How edits to a nanobody change its predicted grip on UPF0235 protein A2Z19_05945

Target, UPF0235 protein A2Z19_05945 from unclassified Deltaproteobacteria (possibly one domain of it): MSKDYSSPDGTYVTLKIHLHPRAAHEEINGLRGDSVKVRVTAPALEDKANAALKKFVAKKLKIAVSHVEIIAGHHSREKLLRISGVTKAEVEKAFGIPLPPG
Binder, the starting nanobody (121 residues): EVQLVESGGGLVQAGGFLRLSCELRGSVSSTASVAWFRQAPGKEREFVAGMFSTTFYAEFVKGRFTISRDNAKSTVYLQMSSLKPEDTAIYFCARIRSGSGVFFSISDIYWGRGTQVTVSS

A model of the two together, with the target as the first chain:
Amino acid sequence: MSKDYSSPDGTYVTLKIHLHPRAAHEEINGLRGDSVKVRVTAPALEDKANAALKKFVAKKLKIAVSHVEIIAGHHSREKLLRISGVTKAEVEKAFGIPLPPG
Amino acid sequence: EVQLVESGGGLVQAGGFLRLSCELRGSVSSTASVAWFRQAPGKEREFVAGMFSTTFYAEFVKGRFTISRDNAKSTVYLQMSSLKPEDTAIYFCARIRSGSGVFFSISDIYWGRGTQVTVSS
């Protein structure tokens, strides 16, 4: 089920991710260019890695998994995430990284 | 003031081709992130394709559409092929105010007026 990207009253953040599966631990691992590096323990199988990414991000932000959607890059390590109900500042604080200005 | 002007929509038979254009008017960086979204009647607007630091496509595109950019003409394109009736929608060009940063929010998006694509079976 796709999310409504035409809702200007809703608060959301879109985030570029570089995903690293098969990691020893799940972590936010800094920046790779303009992407946030994220490591997950799941195997390098698309569905499992994507599910692990969503669960990890949701847990880190203390929000429901349904608020984290992969909107592009399902078959790629470079992904575009939409996260509903959060601000840039909340994500920066939770991820513990300074993010480049937009 | 930033202004996005879409063109190239129309009526086409299934299996057909269209190229959508989006002219970026105003003070627009050549590195600004740009994207196409679409909205079918009664449905939510959904991401189609985007050029950020890398190019992204929604899964439903499956190689049928290509986003590209001509900075000399300040124009973004969406080349559409193998069109299906389910591709019928208003297609919107979008520019992200925050440039090529890792984040953008709804308040960072400049939207075009949209151009109608109708694919007949």
């Amino acid at each position: 089920m796709s999310k409504d990207y035409s809702s200007p009253d809703g608060t959301y953040v879109t985030l570029k991710i570089h995903l690293h599966p098969r990691a020893a631990h799940e972590e936010i691992n800094g920046l790779r260019g303009d992407s946030v590096k994220v490591r997950v323990t799941a195997p390098a199988l698309e569905d499992k890695a994507n599910a692990a990414l969503k669960k990890f991000v949701a847990k880190k932000l203390k929000i429901a998994v349904s608020h984290v959607e992969i909107i592009a890059g399902h078959h790629s390590r470079e992904k575009l995430l939409r996260i509903s109900g959060v601000t840039k500042a909340e994500v920066e604080k939770a991820f513990g990284i300074p993010l480049p200005p937009g | 003031e930033v202004q996005l002007v879409e063109s190239g929509g129309g009526l086409v038979q299934a299996g057909g081709f269209l190229r959508l254009s989006c002219e970026l008017r105003g003070s627009v960086s050549s590195t600004a992130s740009v994207a196409w979204f679409r909205q079918a009647p009664g449905k939510e607007r959904e991401f189609v394709a985007g050029m950020f630091s890398t190019t992204f496509y929604a899964e439903f595109v499956k190689g049928r559409f290509t986003i590209s950019r001509d900075n000399a003409k300040s124009t973004v394109y969406l080349q559409m092929s193998s069109l299906k009736p389910e591709d019928t929608a208003i297609y919107f060009c979008a520019r992200i105010r925050s440039g090529s940063g890792v984040f953008f929010s709804i308040s960072d998006i400049y939207w075009g007026r949209g151009t109608q694509v109708t694919v007949s079976s």

The part of the target that matters here combines three kinds of surface. Its strands offer greasy side chains such as Leu15, Leu31, Val36, Ile71 and Leu80, with the charged Lys16 and Lys79 among them. A helix contributes Lys88, Val91 and Glu92. Loops add Tyr12, Asp34, His74, His75 and the proline-rich stretch near the C-terminus. A binder therefore meets both oily and charged ground.

Residues are numbered sequentially along each chain, so the nanobody numbers are not from an antibody scheme. Everything below, structures and outcomes alike, comes from computation; nobody measured an affinity. The starting design had no pose the model could commit to, so its contacts can't be described. Each step tried its edits on the best design so far.

Step 1 was Asp108Gly, in the third CDR loop (CDR3). Predicted affinity was lower, so the starting design stayed in place. Neither version had a reliable pose, which leaves no contacts to explain the drop. All that can be said is that glycine removes a negatively charged side chain.

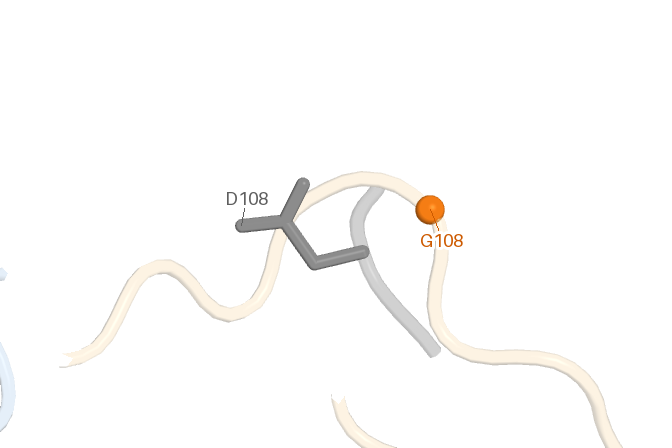
Asp108Gly, with the old side chain in gray and the new residue in orange; no target residue (these would be blue) is close enough to be drawn. In every panel, a dashed line is a polar contact in that particular model; a bond that most other predictions lack is treated as absent in the text.

Step 2 was Phe52Leu, in CDR2. This version is expected to be a stronger binder than the start, and it became the best design so far. It also came with a pose that could be read: Leu52 lies against the target's Leu80, one greasy side chain on another. With no trustworthy picture of Phe52, why leucine did better than phenylalanine remains open.

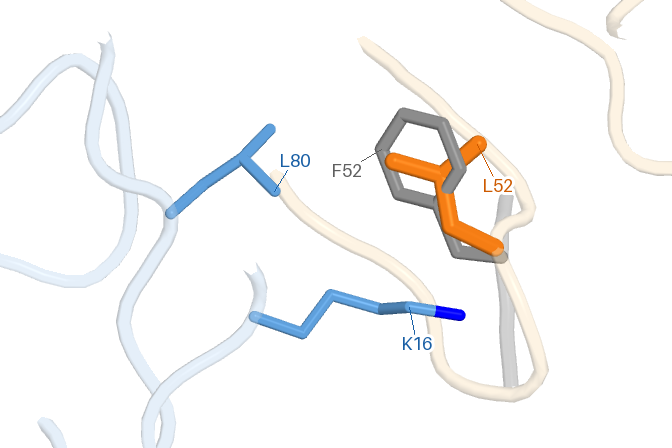
Phe52Leu in CDR2, drawn with the target's Lys16 and Leu80.

Step 3 returned to CDR3 with Asp108Lys. The modelled interaction got much weaker, and the edit was dropped. In the best design so far, Asp108 formed a salt bridge with the target's Lys88. Lysine puts a positive charge where the negative one was, so repulsion from Lys88 is the likely problem. The model gave no dependable pose for the variant.

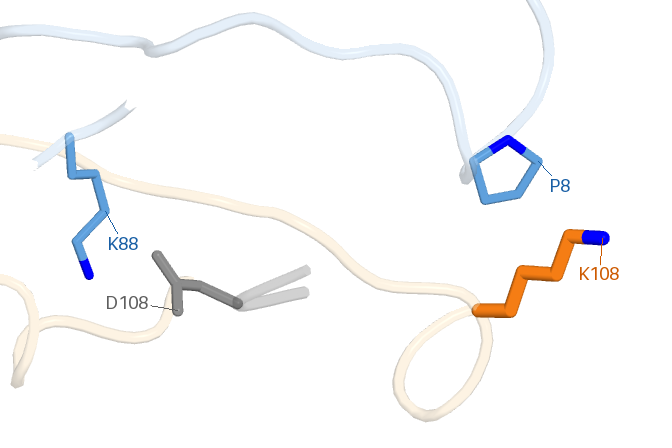
Asp108Lys, laid onto the earlier design's pose, with the target's Pro8 and Lys88.

Step 4 was Ser105Pro, also in CDR3. It came out as a far weaker predicted binder and was not kept. Ser105 had been lying against the target's Lys88, and no reliable contact replaced that. Proline restricts the backbone, so it may have disturbed the shape of the loop, though the contacts alone can't confirm this.

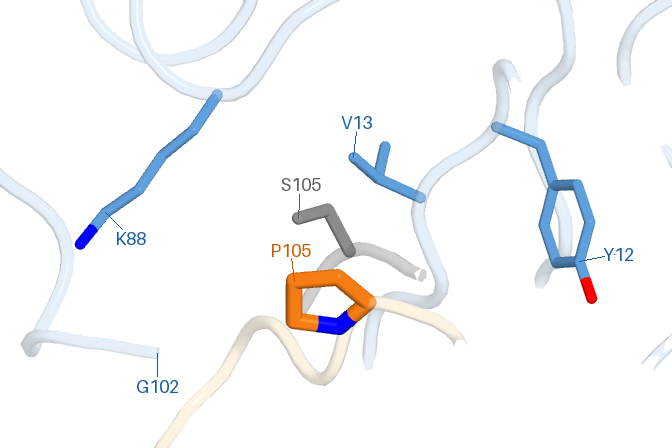
Ser105Pro, drawn with the target's Tyr12, Val13, Lys88 and Gly102.

Step 5 paired two CDR3 edits, Phe104His/Ile106Gly. Predicted affinity was lower, and the best design so far did not change. Phe104 had paired backbone to backbone with the target's Thr14 and also rested on it, while Ile106 sat against Tyr12. Neither contact could be placed with confidence afterwards. Both edits cut back greasy surface, which may have hurt, but the pair can't show which one mattered more.

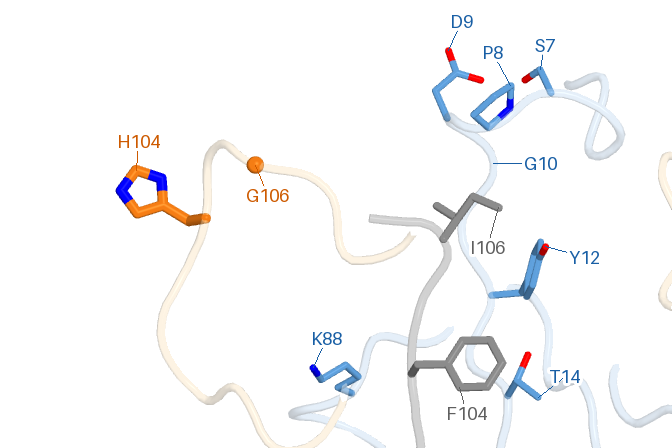
Phe104His/Ile106Gly, laid onto the earlier design's pose, with target residues including Tyr12, Thr14 and Lys88.

Step 6 was Tyr57Val/Gly101Asn, one edit in CDR2 and one in CDR3. The prediction hardly moved, and the pair was not carried forward. Tyr57 had only grazed the target's Ile71, Ala72 and Gly73; Val57 still grazed the last two. The backbone of Gly101 had a hydrogen bond to Lys16, whereas Asn101 lay against Asp34. Losing one contact and gaining another may have roughly balanced out.

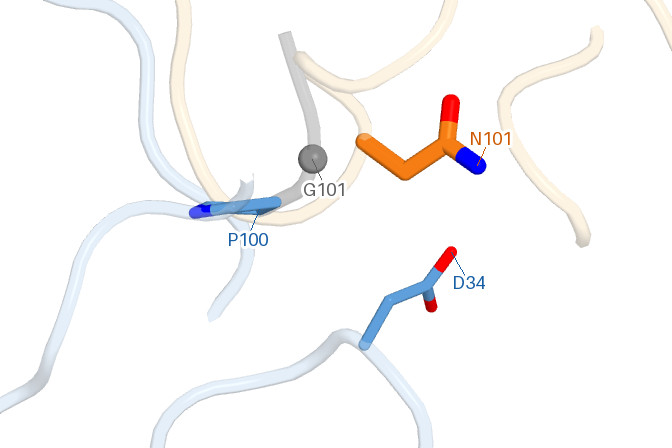
Gly101Asn in CDR3, drawn with the target's Asp34 and Pro100.

Step 7 was Gly99Asp/Val102Arg, both in CDR3. The result was a much weaker modelled interaction, and the edits were set aside. Gly99 had made only light contact with the target's Pro100, Pro101 and Gly102. Val102 was more deeply engaged, nestled against Leu15, Leu31 and Val36 with a backbone-to-backbone hydrogen bond to Lys16. A large charged arginine probably suits that greasy pocket poorly, but the aspartate may share the blame.

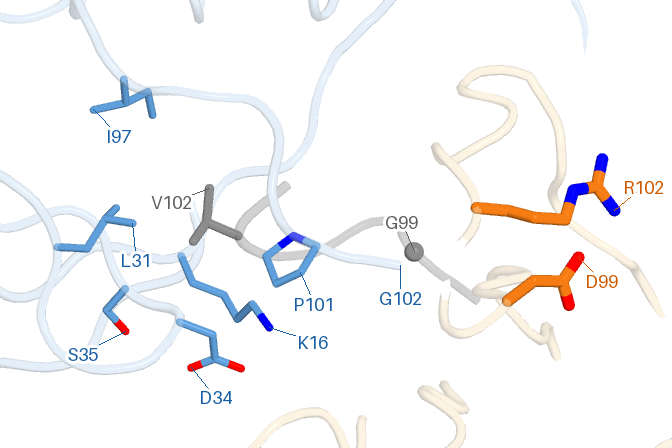
Gly99Asp/Val102Arg, laid onto the earlier design's pose, with target residues including Lys16, Leu31, Asp34 and Ile97.

Step 8 was Leu52Asp/Ile106Met, in CDR2 and CDR3. Predicted affinity was far lower, so Leu52 and Ile106 stayed. Before the edits, Leu52 covered the target's Leu80 and Ile106 sat against Tyr12; the variant had no dependable pose. Placing a charged aspartate beside a leucine is a plausible cause, though two positions changed at once.

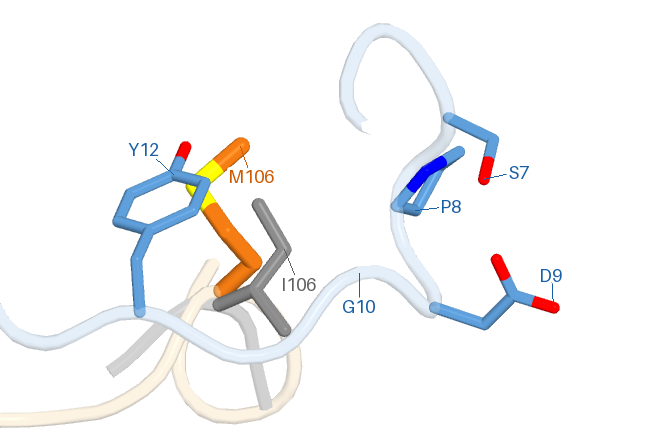
Ile106Met in CDR3, laid onto the earlier design's pose, with target residues including Asp9, Gly10 and Tyr12.

Step 9 tested Asp108Thr. This variant is expected to be a much weaker binder, and Asp108 was retained. The salt bridge with the target's Lys88 was at stake again. Threonine is polar but uncharged, so it can't replace that bridge, which probably accounts for much of the loss.

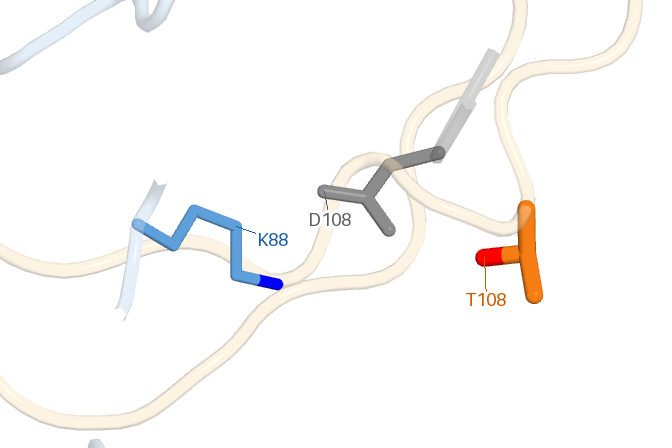
Asp108Thr, laid onto the earlier design's pose, with the target's Lys88.

Step 10 was Leu52Lys, a single edit in CDR2. The modelled interaction became much weaker, and leucine was kept. Leu52 had been resting on the target's Leu80, and no confident contact was found for the lysine. A charged side chain is a poor match for that greasy neighbor, and here no second edit clouds the reading.

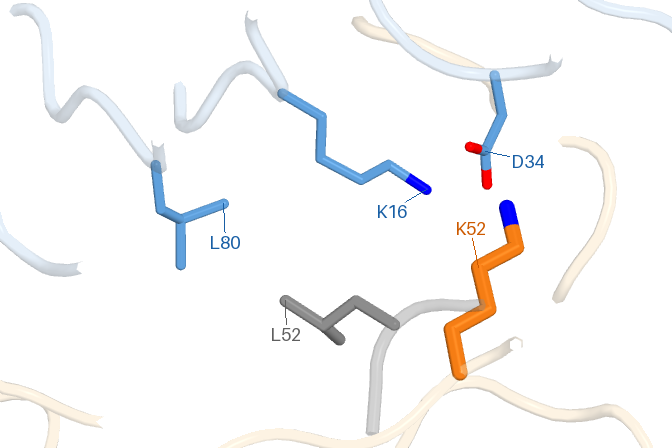
Leu52Lys, laid onto the earlier design's pose, with the target's Lys16, Asp34 and Leu80.

Step 11 was Ser53Gly/Thr54Ser, next door in CDR2. Predicted affinity was higher, and this pair was carried forward as the new best design so far. The contacts don't explain it: Ser53 gave up a hydrogen bond to the target's Asp34, Gly53 gained nothing lasting, and position 54 had no steady target contact before or after. Since the edits came together, neither can be credited alone.

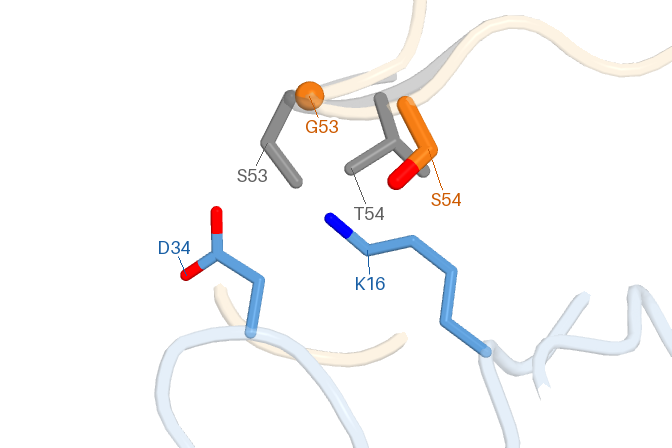
Ser53Gly/Thr54Ser, drawn with the target's Lys16 and Asp34.

Step 12 was Tyr57Asn/Glu59Arg, at the far end of CDR2. There was no real change in the prediction, so the best design so far stood. Asn57 made the same sort of glancing contact with the target's Ala72 and Gly73 that Tyr57 had, minus Ile71. Glu59 had lain on His74 and hydrogen-bonded to His75; Arg59 stayed on His74 and formed a salt bridge with the target's Glu46 instead. One polar contact seems to have stood in for another.

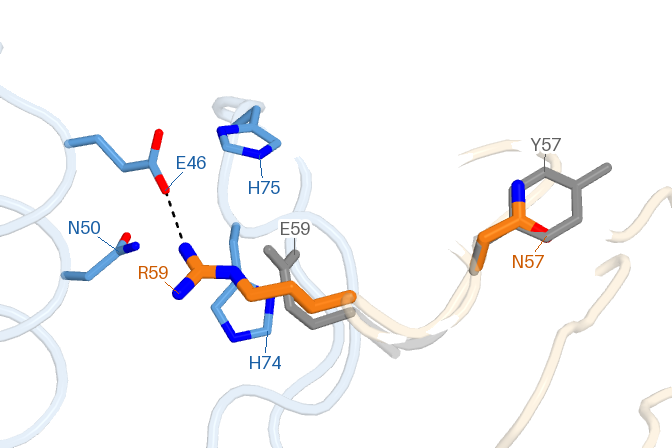
Tyr57Asn/Glu59Arg, drawn with the target's Glu46, Asn50, His74 and His75.

Step 13 was Phe56Lys/Val102Met, one edit in each of CDR2 and CDR3. It is predicted to bind far more weakly, and neither edit was kept. Phe56 had spread over the target's Ala72, Glu78, Lys79 and Leu80. Val102 was tucked against Leu31, Asp34 and Val36, with its backbone bonded to that of Lys16. Lysine at 56 would bring positive charge close to Lys79, a likely handicap, but the effect of methionine at 102 can't be separated from it.

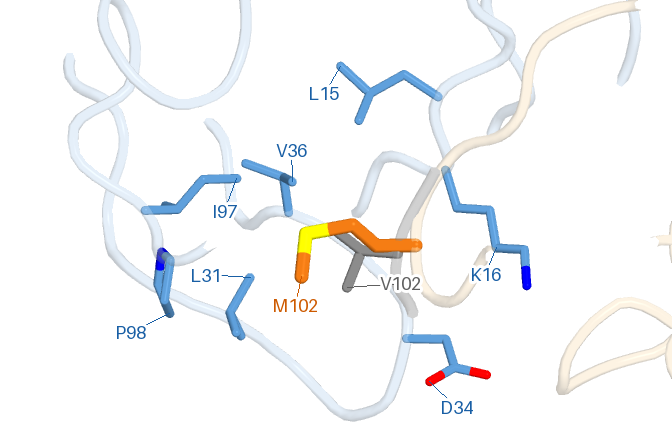
Val102Met in CDR3, drawn with target residues including Leu15, Lys16, Leu31 and Val36.

Step 14 was Phe56Ile on its own. Predicted affinity fell by a large margin, and phenylalanine stayed. Isoleucine is greasy too, so greasiness alone was evidently not enough to preserve the contacts with the target's Ala72, Glu78, Lys79 and Leu80. Its shorter side chain may simply not cover the same area.

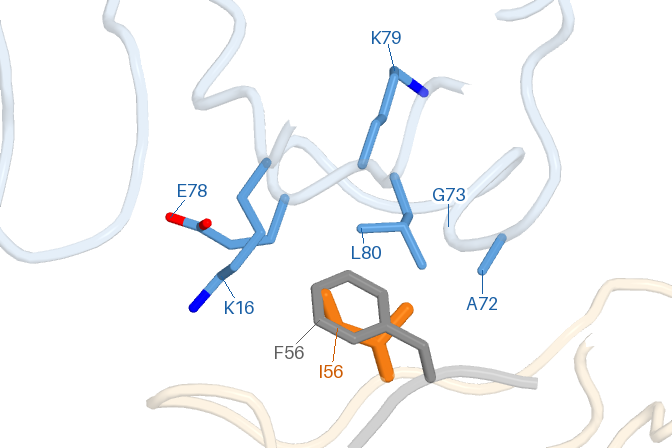
Phe56Ile, drawn with target residues including Lys16, Ala72, Lys79 and Leu80.

Step 15 was Ile106Glu/Tyr110Arg, both in CDR3. The modelled interaction got stronger, making this the new best design so far. The visible contacts offer little reason. Ile106 had only brushed the target's Gly10 and Tyr12, Glu106 only brushed Tyr5, Ser6 and Tyr12, and position 110 had no steady target contact in either version. The gain belongs to the pair.

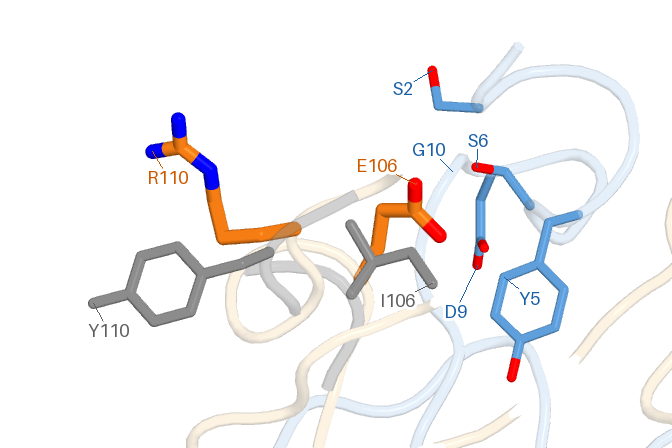
Ile106Glu/Tyr110Arg, drawn with target residues including Tyr5, Ser6 and Asp9.

Step 16 was Gly99Ser, a small edit in CDR3. The prediction stayed about level, and glycine was kept. Neither residue held a steady contact with the target, although the binder's Phe103 now rested on the target's Leu99. Serine adds little bulk, which fits the small effect.

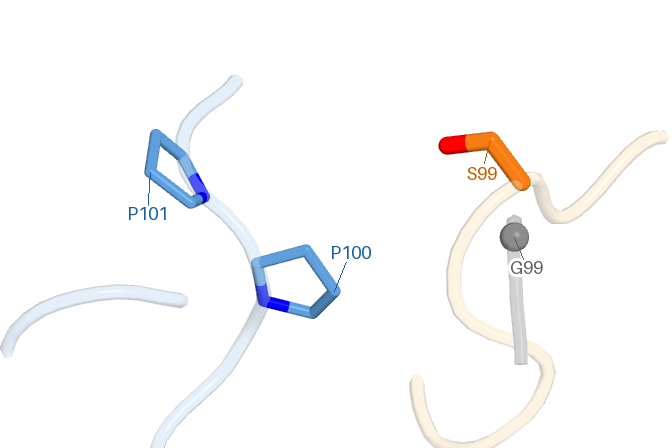
Gly99Ser, drawn with the target's Pro100 and Pro101.

Step 17 was Phe56Ser/Ser98Leu, in CDR2 and CDR3. Together they are expected to give a much weaker binder, and both were rejected. Phe56 had been covering the target's Lys16, Ala72, Glu78, Lys79 and Leu80, whereas Ser98 had no steady contact to lose. Small, polar serine can't cover that area, so it is the likelier culprit, but Ser98Leu was never tested alone.

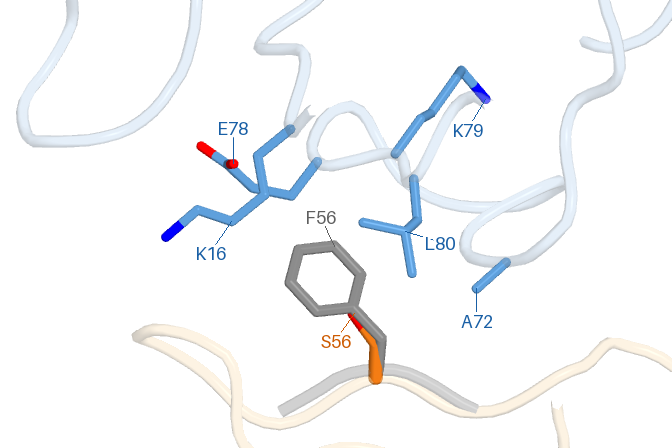
Phe56Ser in CDR2, laid onto the earlier design's pose, with the target's Lys16, Ala72, Glu78, Lys79 and Leu80.

Step 18 was Phe56Met. Predicted affinity was essentially unchanged, so the best design so far kept its phenylalanine. Met56 still covered the target's Lys16, Ala72, Lys79 and Leu80, losing only Glu78, and the binder's Ser54 picked up a hydrogen bond to Lys16. Methionine is long and greasy, which probably lets it do most of phenylalanine's job.

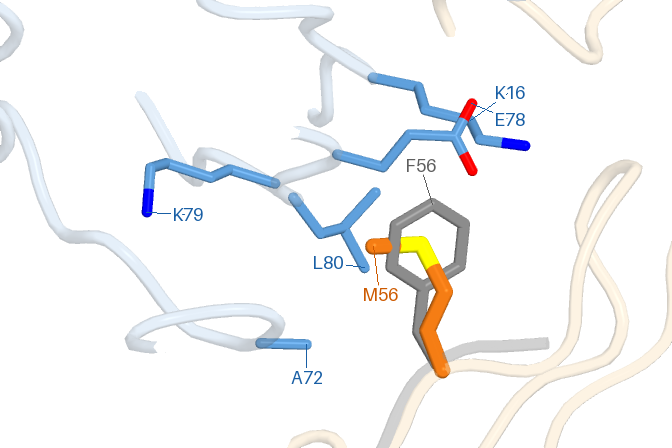
Phe56Met, drawn with the target's Lys16, Ala72, Glu78, Lys79 and Leu80.

Step 19 was Phe103Leu, in CDR3. This variant is predicted to be a stronger binder, and it replaced the best design so far. Phe103 had touched the target's Val13, Leu15, Lys88, Glu92 and Ile97; Leu103 kept all but Val13 and added Val91. The neighboring Val102 also gained contacts with Ser35 and Ile97. The smaller leucine may let this part of the loop fit more snugly.

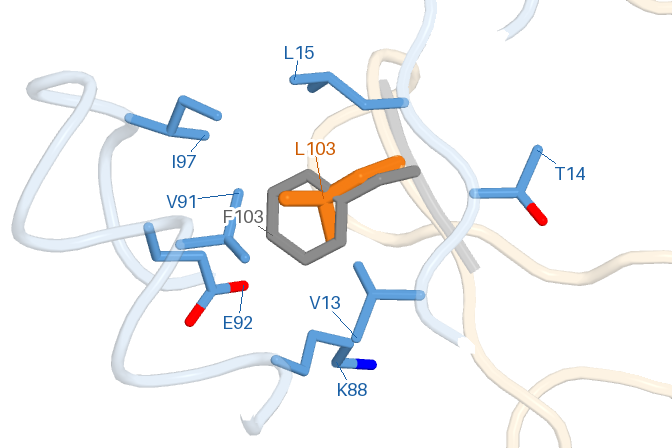
Phe103Leu, drawn with target residues including Leu15, Lys88, Val91, Glu92 and Ile97.

That design is the overall best. It carries Phe52Leu, Ser53Gly/Thr54Ser, Phe103Leu and Ile106Glu/Tyr110Arg, and its predicted affinity is far higher than the start's, with a confident modelled interface.

Best design: EVQLVESGGGLVQAGGFLRLSCELRGSVSSTASVAWFRQAPGKEREFVAGMLGSTFYAEFVKGRFTISRDNAKSTVYLQMSSLKPEDTAIYFCARIRSGSGVLFSESDIRWGRGTQVTVSS

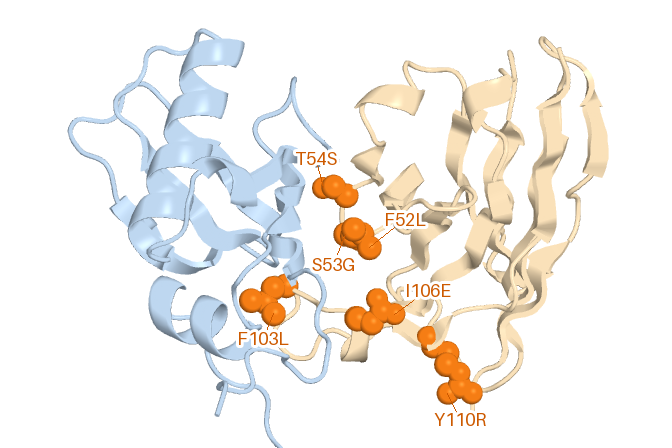
The whole complex, with the target in pale blue, the binder in pale orange and the side chains that differ from the start as orange spheres.

What does this target want from a binder, going by these predictions? In CDR2, they favor leucine at 52, against the target's Leu80. Phenylalanine scored lower there, lysine much lower, and aspartate also did badly, though in a pair. Position 56 needs a side chain that is both large and greasy: phenylalanine and methionine came out level, and isoleucine fell well short. Lysine and serine failed there too, each alongside another edit.

In CDR3, the clearest demand is aspartate at 108, facing Lys88. Glycine, threonine and lysine all lowered the prediction, so avoid losing that negative charge, and especially avoid reversing it. Leucine is favored over phenylalanine at 103, where it meets Leu15, Val91 and Ile97. Valine looks like a sound choice at 102, since arginine and methionine both appeared in much weaker variants, but always with a partner edit. Keeping Phe104 beside Thr14 seems sensible on similarly shared evidence. Proline at 105 is best avoided.

Other positions look more forgiving. Serine was tolerated at 99, asparagine at 101 alongside Tyr57Val, and arginine at 59 alongside Tyr57Asn. The gains from Ser53Gly/Thr54Ser and Ile106Glu/Tyr110Arg are best treated as pairs whose cause is unknown. In the framework, Glu44 meets Tyr12 and Phe47 covers Ile71 and Leu80 in the final model; neither was varied, so keeping them is a cautious default rather than a tested lesson.